A tyrosine wedged between two cysteines marks one loop of this binding site, which otherwise pairs hydrophobic strand residues with loops of mostly small or polar ones. The site belongs to a Rieske domain-containing protein from an unclassified Meiothermus, and the binder was a nanobody. Every structure and binding effect described here was predicted by computation, not measured.

The target, possibly one domain of the full protein: MKRRLLLKGLLGLWAGPGAAQQPRVRVAAVSQFPEVGSYVNFSYLNRPATVIRVAKPPHITPQYLQAGPDVYLSGYLRECPHNGCEVRFHPSASTLLVCYCHGSLFRRADGRLEAGVAGEDLPGLRLELEGEDVVVVGLANPA

The starting nanobody: QVQLQESGGGLVQPGGSLRLSCAASGTKSILIANGWYRQAPGKERELVASIFVFEFTFYAESVEGRFTISRDNVKNTLYLQMNSLKPEDTAMYYCRDLESGSWGQGTQVTVSS

In silico complex, binder last:
């Protein structure tokens, strides 16, 4: 349940209060993901985020974007569900993302919690192609 | 491909101690991210403890303060020191390499008087 409440305010112009309207943000060209394990870190809604090229998933879900014959991308917010700490890449752990506050480990391939206190998987991102560009269009929470 | 072999399980009385070992082979000499899991009959396998580079550790609340995970990079071995054992700790214990997802075969721990 990640919703922004409408600010009561003096500004007069609002995008509206709905969680259904989420900005589109250009991440990178597909060419910036030359191999499995390539990633681009960025901000989405002022929150740390990433898009990762992953191996072909065994099951297609809305979190994946197929950007070429063997190009599969998955995106996540890099916020630990436990307490909001930043989740990072570690050079010694090529298949995992790590929360450095308490050591929760998440799989790069699908964002699932492997170990730790987080209690939840990483929030996913919905991705689309616009031309040759990877674009985040919202959160991937189809449940 | 990592191959994992647990040892050190057995029967122990409440309040006793055991030390589980998990020898890793078929890969590099250093384990990076590892966990111990347990499964009691009729229950799902649950994480008991994990360790990640620079000795980040995590413990399930039910074992905090009683169990200690560690590893020896020279022997390429993961350990679980289990102290103050209780009947509810009875389970099959598995080690796992979190990077590859590989599991060991398990070692039984039984705590009963």

Residues are numbered sequentially along each chain, not by an antibody scheme. The nanobody met the target mainly through its three binding loops, CDR1, CDR2 and CDR3. Each variant was built on and compared with the baseline, meaning the best design so far.

F58Y, in CDR2, seemed to diminish predicted affinity. The binder's Phe58 had rested against the target's Gly116 and Val117, whereas the tyrosine variant could not be placed with confidence. Tyrosine adds only a hydroxyl, so perhaps that spot lacked the room or the hydrogen-bond partner for one.

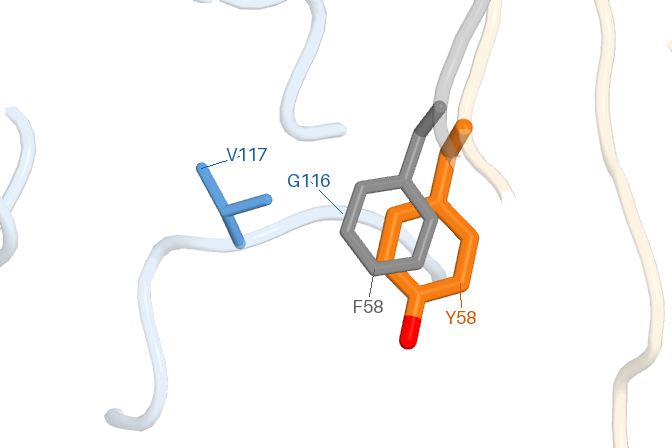
F58Y beside the target's Gly116 and Val117, with the old side chain in gray, the new one in orange and target residues in blue. Dashes in these pictures mark polar contacts in a single prediction; the text counts only contacts that most of the models share.

The combination of I32N, F56Y and R96K was likely a setback for modelled binding. In the baseline, Ile32 of CDR1 touched the target's Ser92 and Ala93, Phe56 of CDR2 lay against Tyr100 and Gly103, and Arg96 of CDR3 formed a salt bridge with Glu114. The variant gave no reliable pose. Making hydrophobic contacts more polar could have hurt, as could shortening the charged side chain.

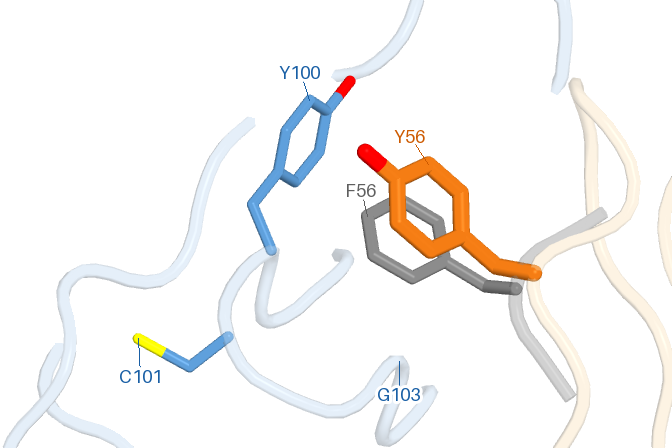
F56Y laid onto the baseline's pose, near the target's Tyr100, Cys101 and Gly103.

Under F52M, the interface was predicted to become weaker. Phe52 of CDR2 sat centrally, against the target's His90, Ala93, Val98 and Leu105. Methionine is hydrophobic too, but its flexible chain may have filled that space less well than a rigid ring. No dependable pose emerged to check the idea.

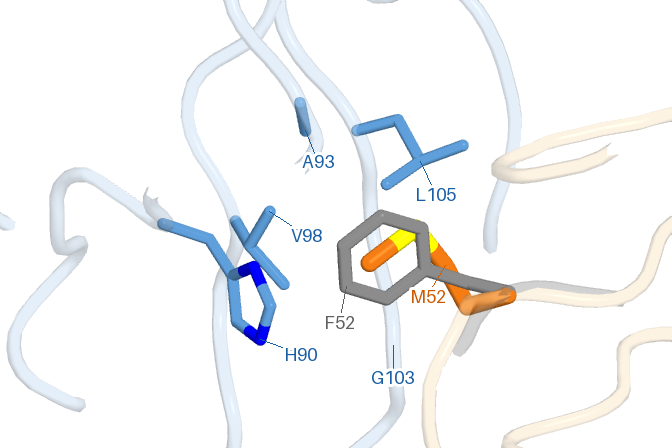
F52M among the target's His90, Ala93, Val98 and Leu105.

Computed binding by the F52W variant trailed that of the baseline. Tryptophan kept an aromatic side chain at the position facing the target's His90, Val98 and Leu105, yet the nanobody's placement became uncertain. Aromatic character alone was evidently not enough, and the larger ring system may have been hard to accommodate.

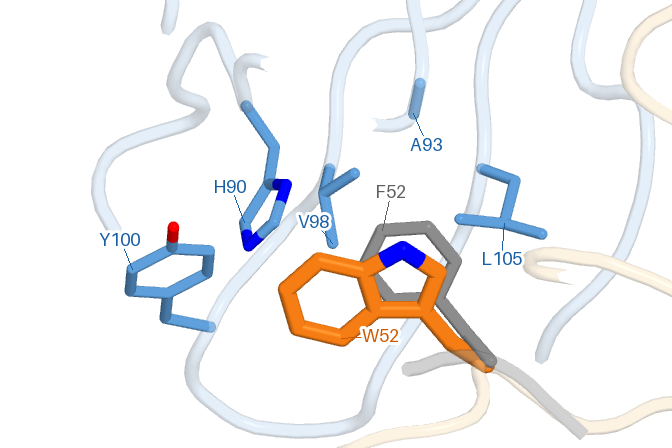
F52W with the target's His90, Val98, Tyr100 and Leu105.

Together, I32W, F52L and R96Q seemed to diminish predicted affinity sharply. They added bulk where Ile32 had met the target's Ser92 and Ala93, removed the ring at position 52, and took away the charge that paired with the target's Glu114. Any of these could have contributed, and the new contacts could not be modelled reliably.

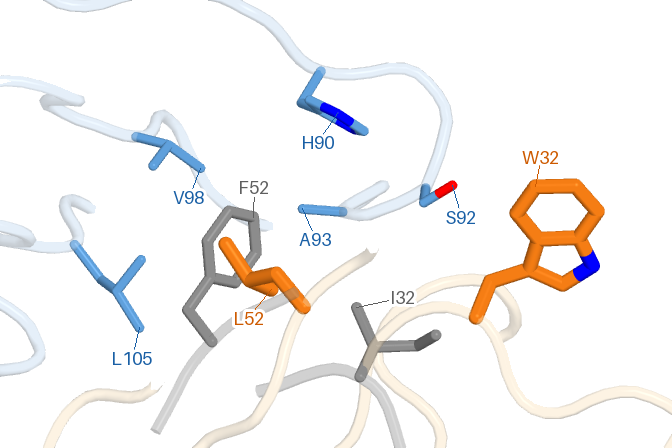
F52L and I32W near the target's His90, Ser92, Ala93, Val98 and Leu105.

F58P was likely a major setback for computed binding. The ring that had leaned on the target's Gly116 and Val117 was gone, and no convincing pose remained. Proline also restricts the backbone and lacks an amide hydrogen, so it may have disturbed the nanobody's own structure around CDR2.

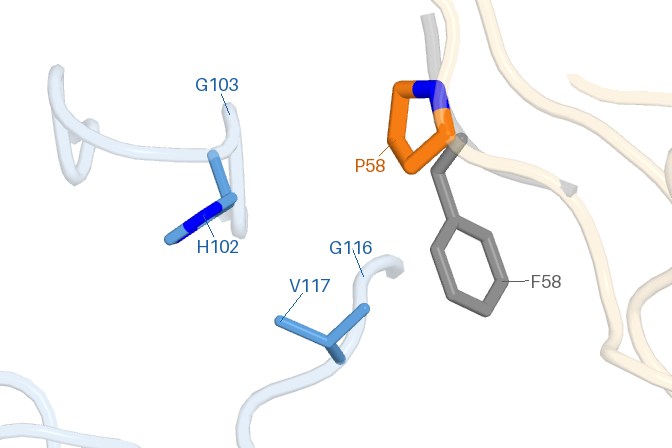
F58P laid onto the baseline's pose, with the target's His102, Gly103, Gly116 and Val117.

Under V53D and E99D, the interface was predicted to become much stronger, and this variant replaced the starting design as the baseline. In CDR2, Val53 had touched the target's His90, while Asp53 found no steady partner. The binder's Ile32 now reached His90, and Phe52 lost contact with the target's Ala93.

In CDR3, Asp99 kept most of the glutamate's hydrogen bonds, including those to the backbone of the target's Ser94 and Thr95. A carboxylate suits a loop offering backbone amides and hydroxyls, and aspartate may hold it there with less flexibility to lose. This variant alone could not divide the credit between the substitutions.

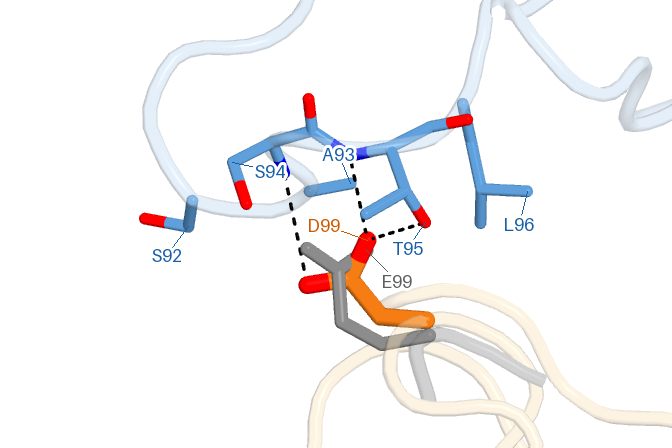
E99D beside the target's stretch from Ser92 to Leu96.

Predicted binding by the variant with F52I and D99E fell behind that of the new baseline. Ile52 kept the target's Leu105 but traded His90 and Val98 for Tyr100. Glu99 lost some of the hydrogen bonding to the target's Thr95, while its backbone gained a bond to Arg107. Neighbouring CDR2 contacts rearranged as well, so neither substitution could be blamed alone.

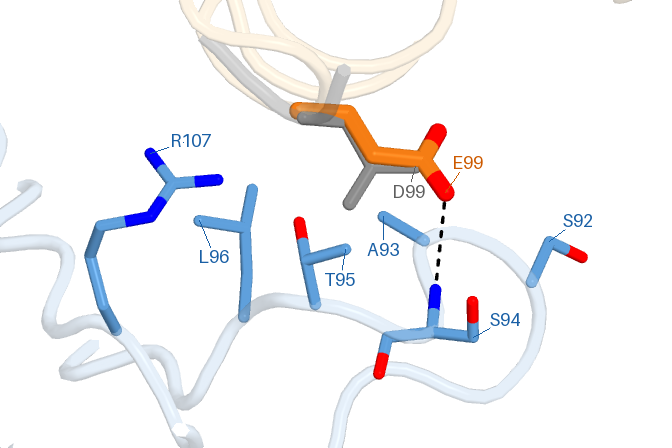
D99E with the target's Ala93, Ser94, Thr95 and Arg107.

F52I by itself seemed to leave predicted affinity about intact, and the baseline stayed as it was. Ile52 gave up the target's His90, kept Val98 and Leu105, and added Tyr100 and Gly103. The binder's Asp53 gained hydrogen bonds to His90 and Tyr100, but its Phe56 left the target's His102 and Gly103. Gains and losses may have cancelled. The result also pointed to D99E as the likelier liability in the preceding pair.

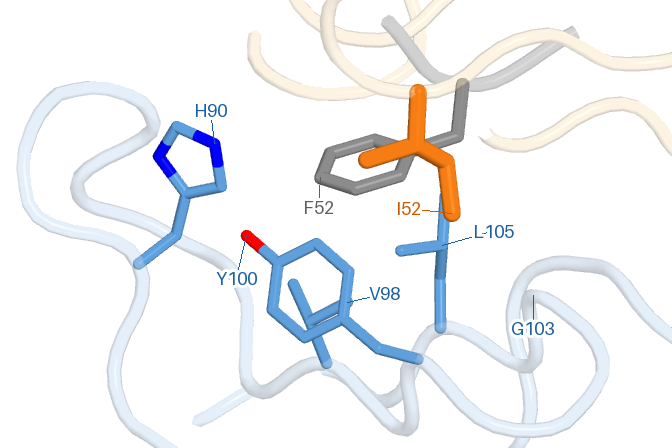
F52I among the target's His90, Val98, Tyr100, Gly103 and Leu105.

F56L was likely an improvement in modelled binding, and it was carried forward. Phe56 had contacted the target's Tyr100, His102 and Gly103, and Leu56 retained Tyr100 and Gly103. A smaller hydrophobic side chain may fit this loop more comfortably. The binder's Arg96 also no longer sat close to the target's Arg107, which may have eased repulsion between their positive charges.

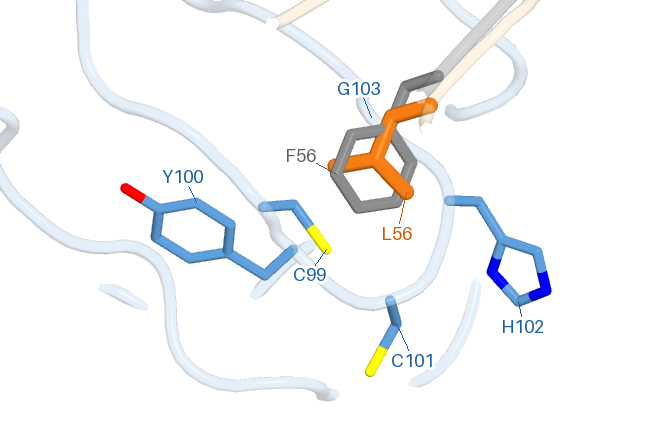
F56L against the target's stretch from Cys99 to Gly103.

Under A33I, the interface was expected to become much weaker. Ala33 of CDR1 had only grazed the target's Leu96 and Leu105. Ile33 made firmer contact with Leu105, but the nanobody shifted: its Ile32, Leu56 and Phe58 lost the target's Ala93, Gly103 and Gly116, respectively, and Phe58 moved to His102 and Gly103. The branched side chain may have been too bulky for the space its neighbours left.

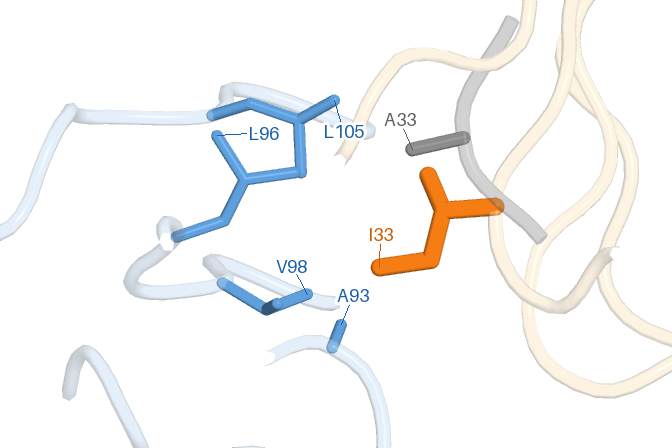
A33I facing the target's Ala93, Leu96, Val98 and Leu105.

Computed binding by the F52I variant, now built with Leu56 in place, trailed that of the baseline. Ile52 lost the target's His90 and Tyr100, kept Val98 and Leu105, and gained Gly103. The binder's Asp53 again picked up hydrogen bonds to His90 and Tyr100, while its Leu98 lost the target's Glu114. Since this substitution had been neutral earlier, the ring at position 52 may have mattered more once the ring at 56 was gone.

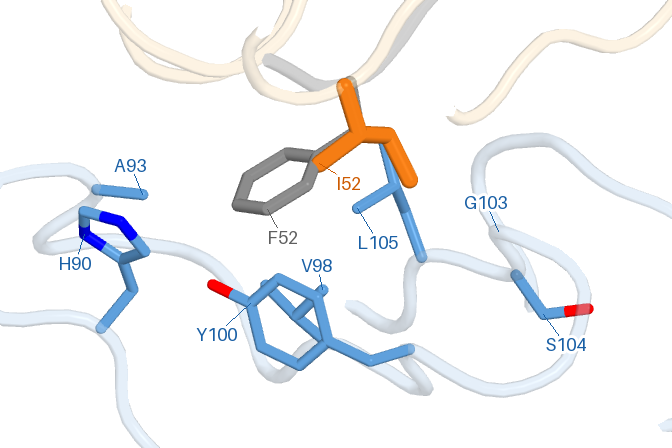
F52I with the target's His90, Val98, Tyr100, Gly103 and Leu105.

A33I, F52I and L98F together seemed to enhance predicted affinity, and all three entered the baseline. Ile33 now lay against the target's His90, Leu96 and Leu105, while Ile52 left His90 and Leu105 and covered Val98, Tyr100 and Gly103. In CDR3, Leu98 had touched only the target's Glu114, whereas Phe98 also reached Leu105 and Ala115. Elsewhere in the binder, Asp53 hydrogen-bonded to His90 and Phe58 met His102 and Gly103, though some contacts were lost, including that of framework residue Leu47 with Ala115.

Both isoleucine substitutions had hurt when made singly on this same baseline. Plausibly, shrinking position 52 made room for a larger residue at 33, which took over the vacated surface. L98F was never tried alone, however, and could have supplied much of the gain.

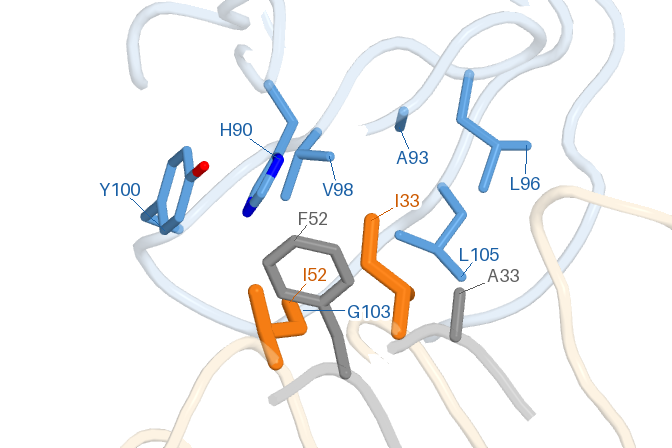
F52I and A33I with the target's His90, Leu96, Val98, Tyr100 and Leu105.

D99E was likely a setback for predicted binding. Glu99 made the same kinds of hydrogen bonds to the target's Ser94 and Thr95 as Asp99 had, so those bonds did not explain the difference. The binder's Ile32 did lose the target's His90, hinting that the longer side chain altered how the nanobody sat. Made alone, this substitution showed the preference for aspartate most directly.

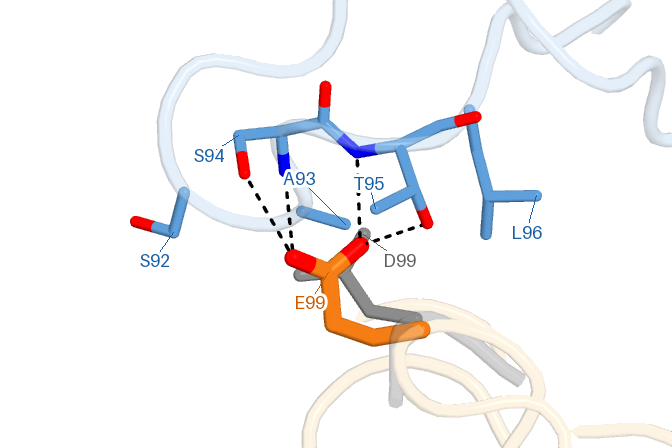
D99E alongside the target's Ser92, Ala93, Ser94, Thr95 and Leu96.

Under D53S, F58Y and R96P, the modelled interface became far weaker. In the baseline, Asp53 hydrogen-bonded to the target's His90, Phe58 rested on His102 and Gly103, and Arg96 paired with Glu114. The variant had no trustworthy pose. Proline could not keep the salt bridge and may have strained the base of CDR3, but F58Y had already hurt by itself, so the damage may have been shared.

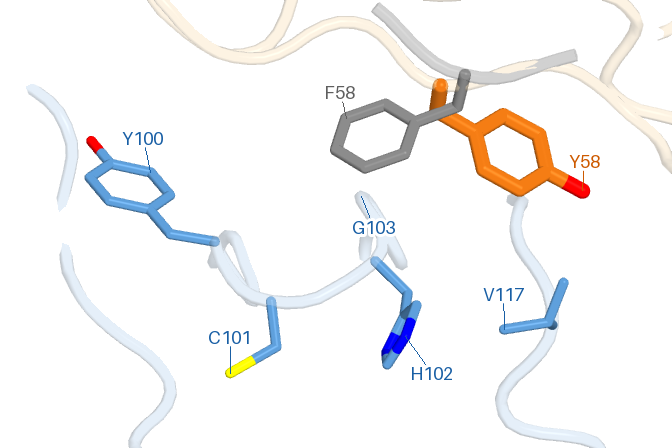
F58Y near the target's Tyr100, His102, Gly103 and Val117.

Predicted binding by the variant with I32L and D99L lagged far behind that of the baseline. Ile32 had touched the target's His90, and Asp99 had bonded to Ser94 and Thr95. Leucine's side chain cannot form hydrogen bonds, which made D99L the more obvious suspect. Still, the variant could not be positioned with confidence, and the altered branching at position 32 may also have mattered.

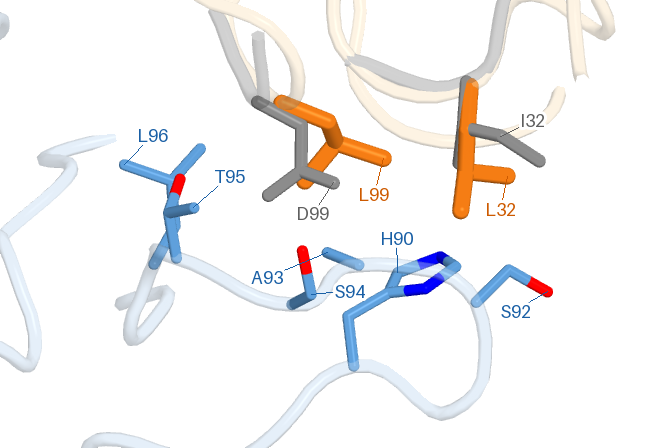
D99L and I32L laid onto the baseline's pose, with the target's His90 and its stretch from Ser92 to Leu96.

The best design overall carried A33I, F52I, V53D, F56L, L98F and E99D. It was predicted to bind far better than the starting nanobody, with a confidently modelled interface.

Its sequence: QVQLQESGGGLVQPGGSLRLSCAASGTKSILIINGWYRQAPGKERELVASIIDFELTFYAESVEGRFTISRDNVKNTLYLQMNSLKPEDTAMYYCRDFDSGSWGQGTQVTVSS

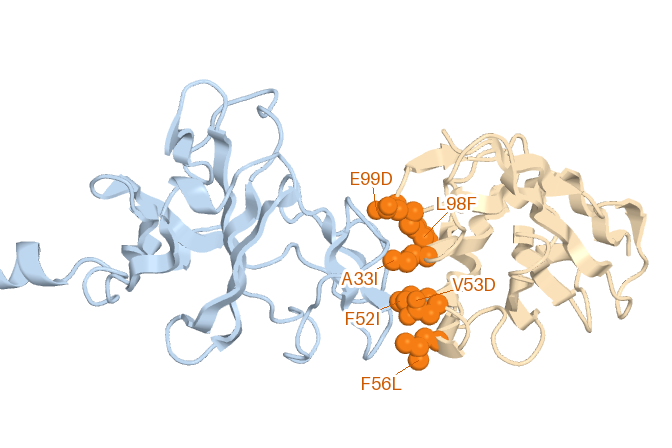
The whole final complex, with the target in pale blue, the binder in pale orange and the side chains that differ from the start as orange spheres.

Against this target, the predictions favored a fitted hydrophobic centre with polar contacts around it. The binder's Ile32, Ile33 and Ile52 together covered the target's His90, Leu96, Val98, Tyr100 and Leu105, while Phe98 extended that cover to Glu114 and Ala115. Ile33, Ile52 and Phe98 earned their place as a set and are best kept together. Along the target's loop from Tyr100 to Gly103, the preferred binder residues were leucine at 56 and phenylalanine at 58.

Among the polar contacts, the predictions most clearly favored a short acidic side chain at binder position 99, hydrogen-bonded to the target's Ser94 and Thr95. The best design also paired its Asp53 with the target's His90 and its Arg96 with Glu114, though neither position was varied alone. The changes to avoid, by these predictions, were tyrosine or proline at 58, methionine or tryptophan at 52, glutamate and probably leucine at 99, and isoleucine at 33 without the accompanying substitutions.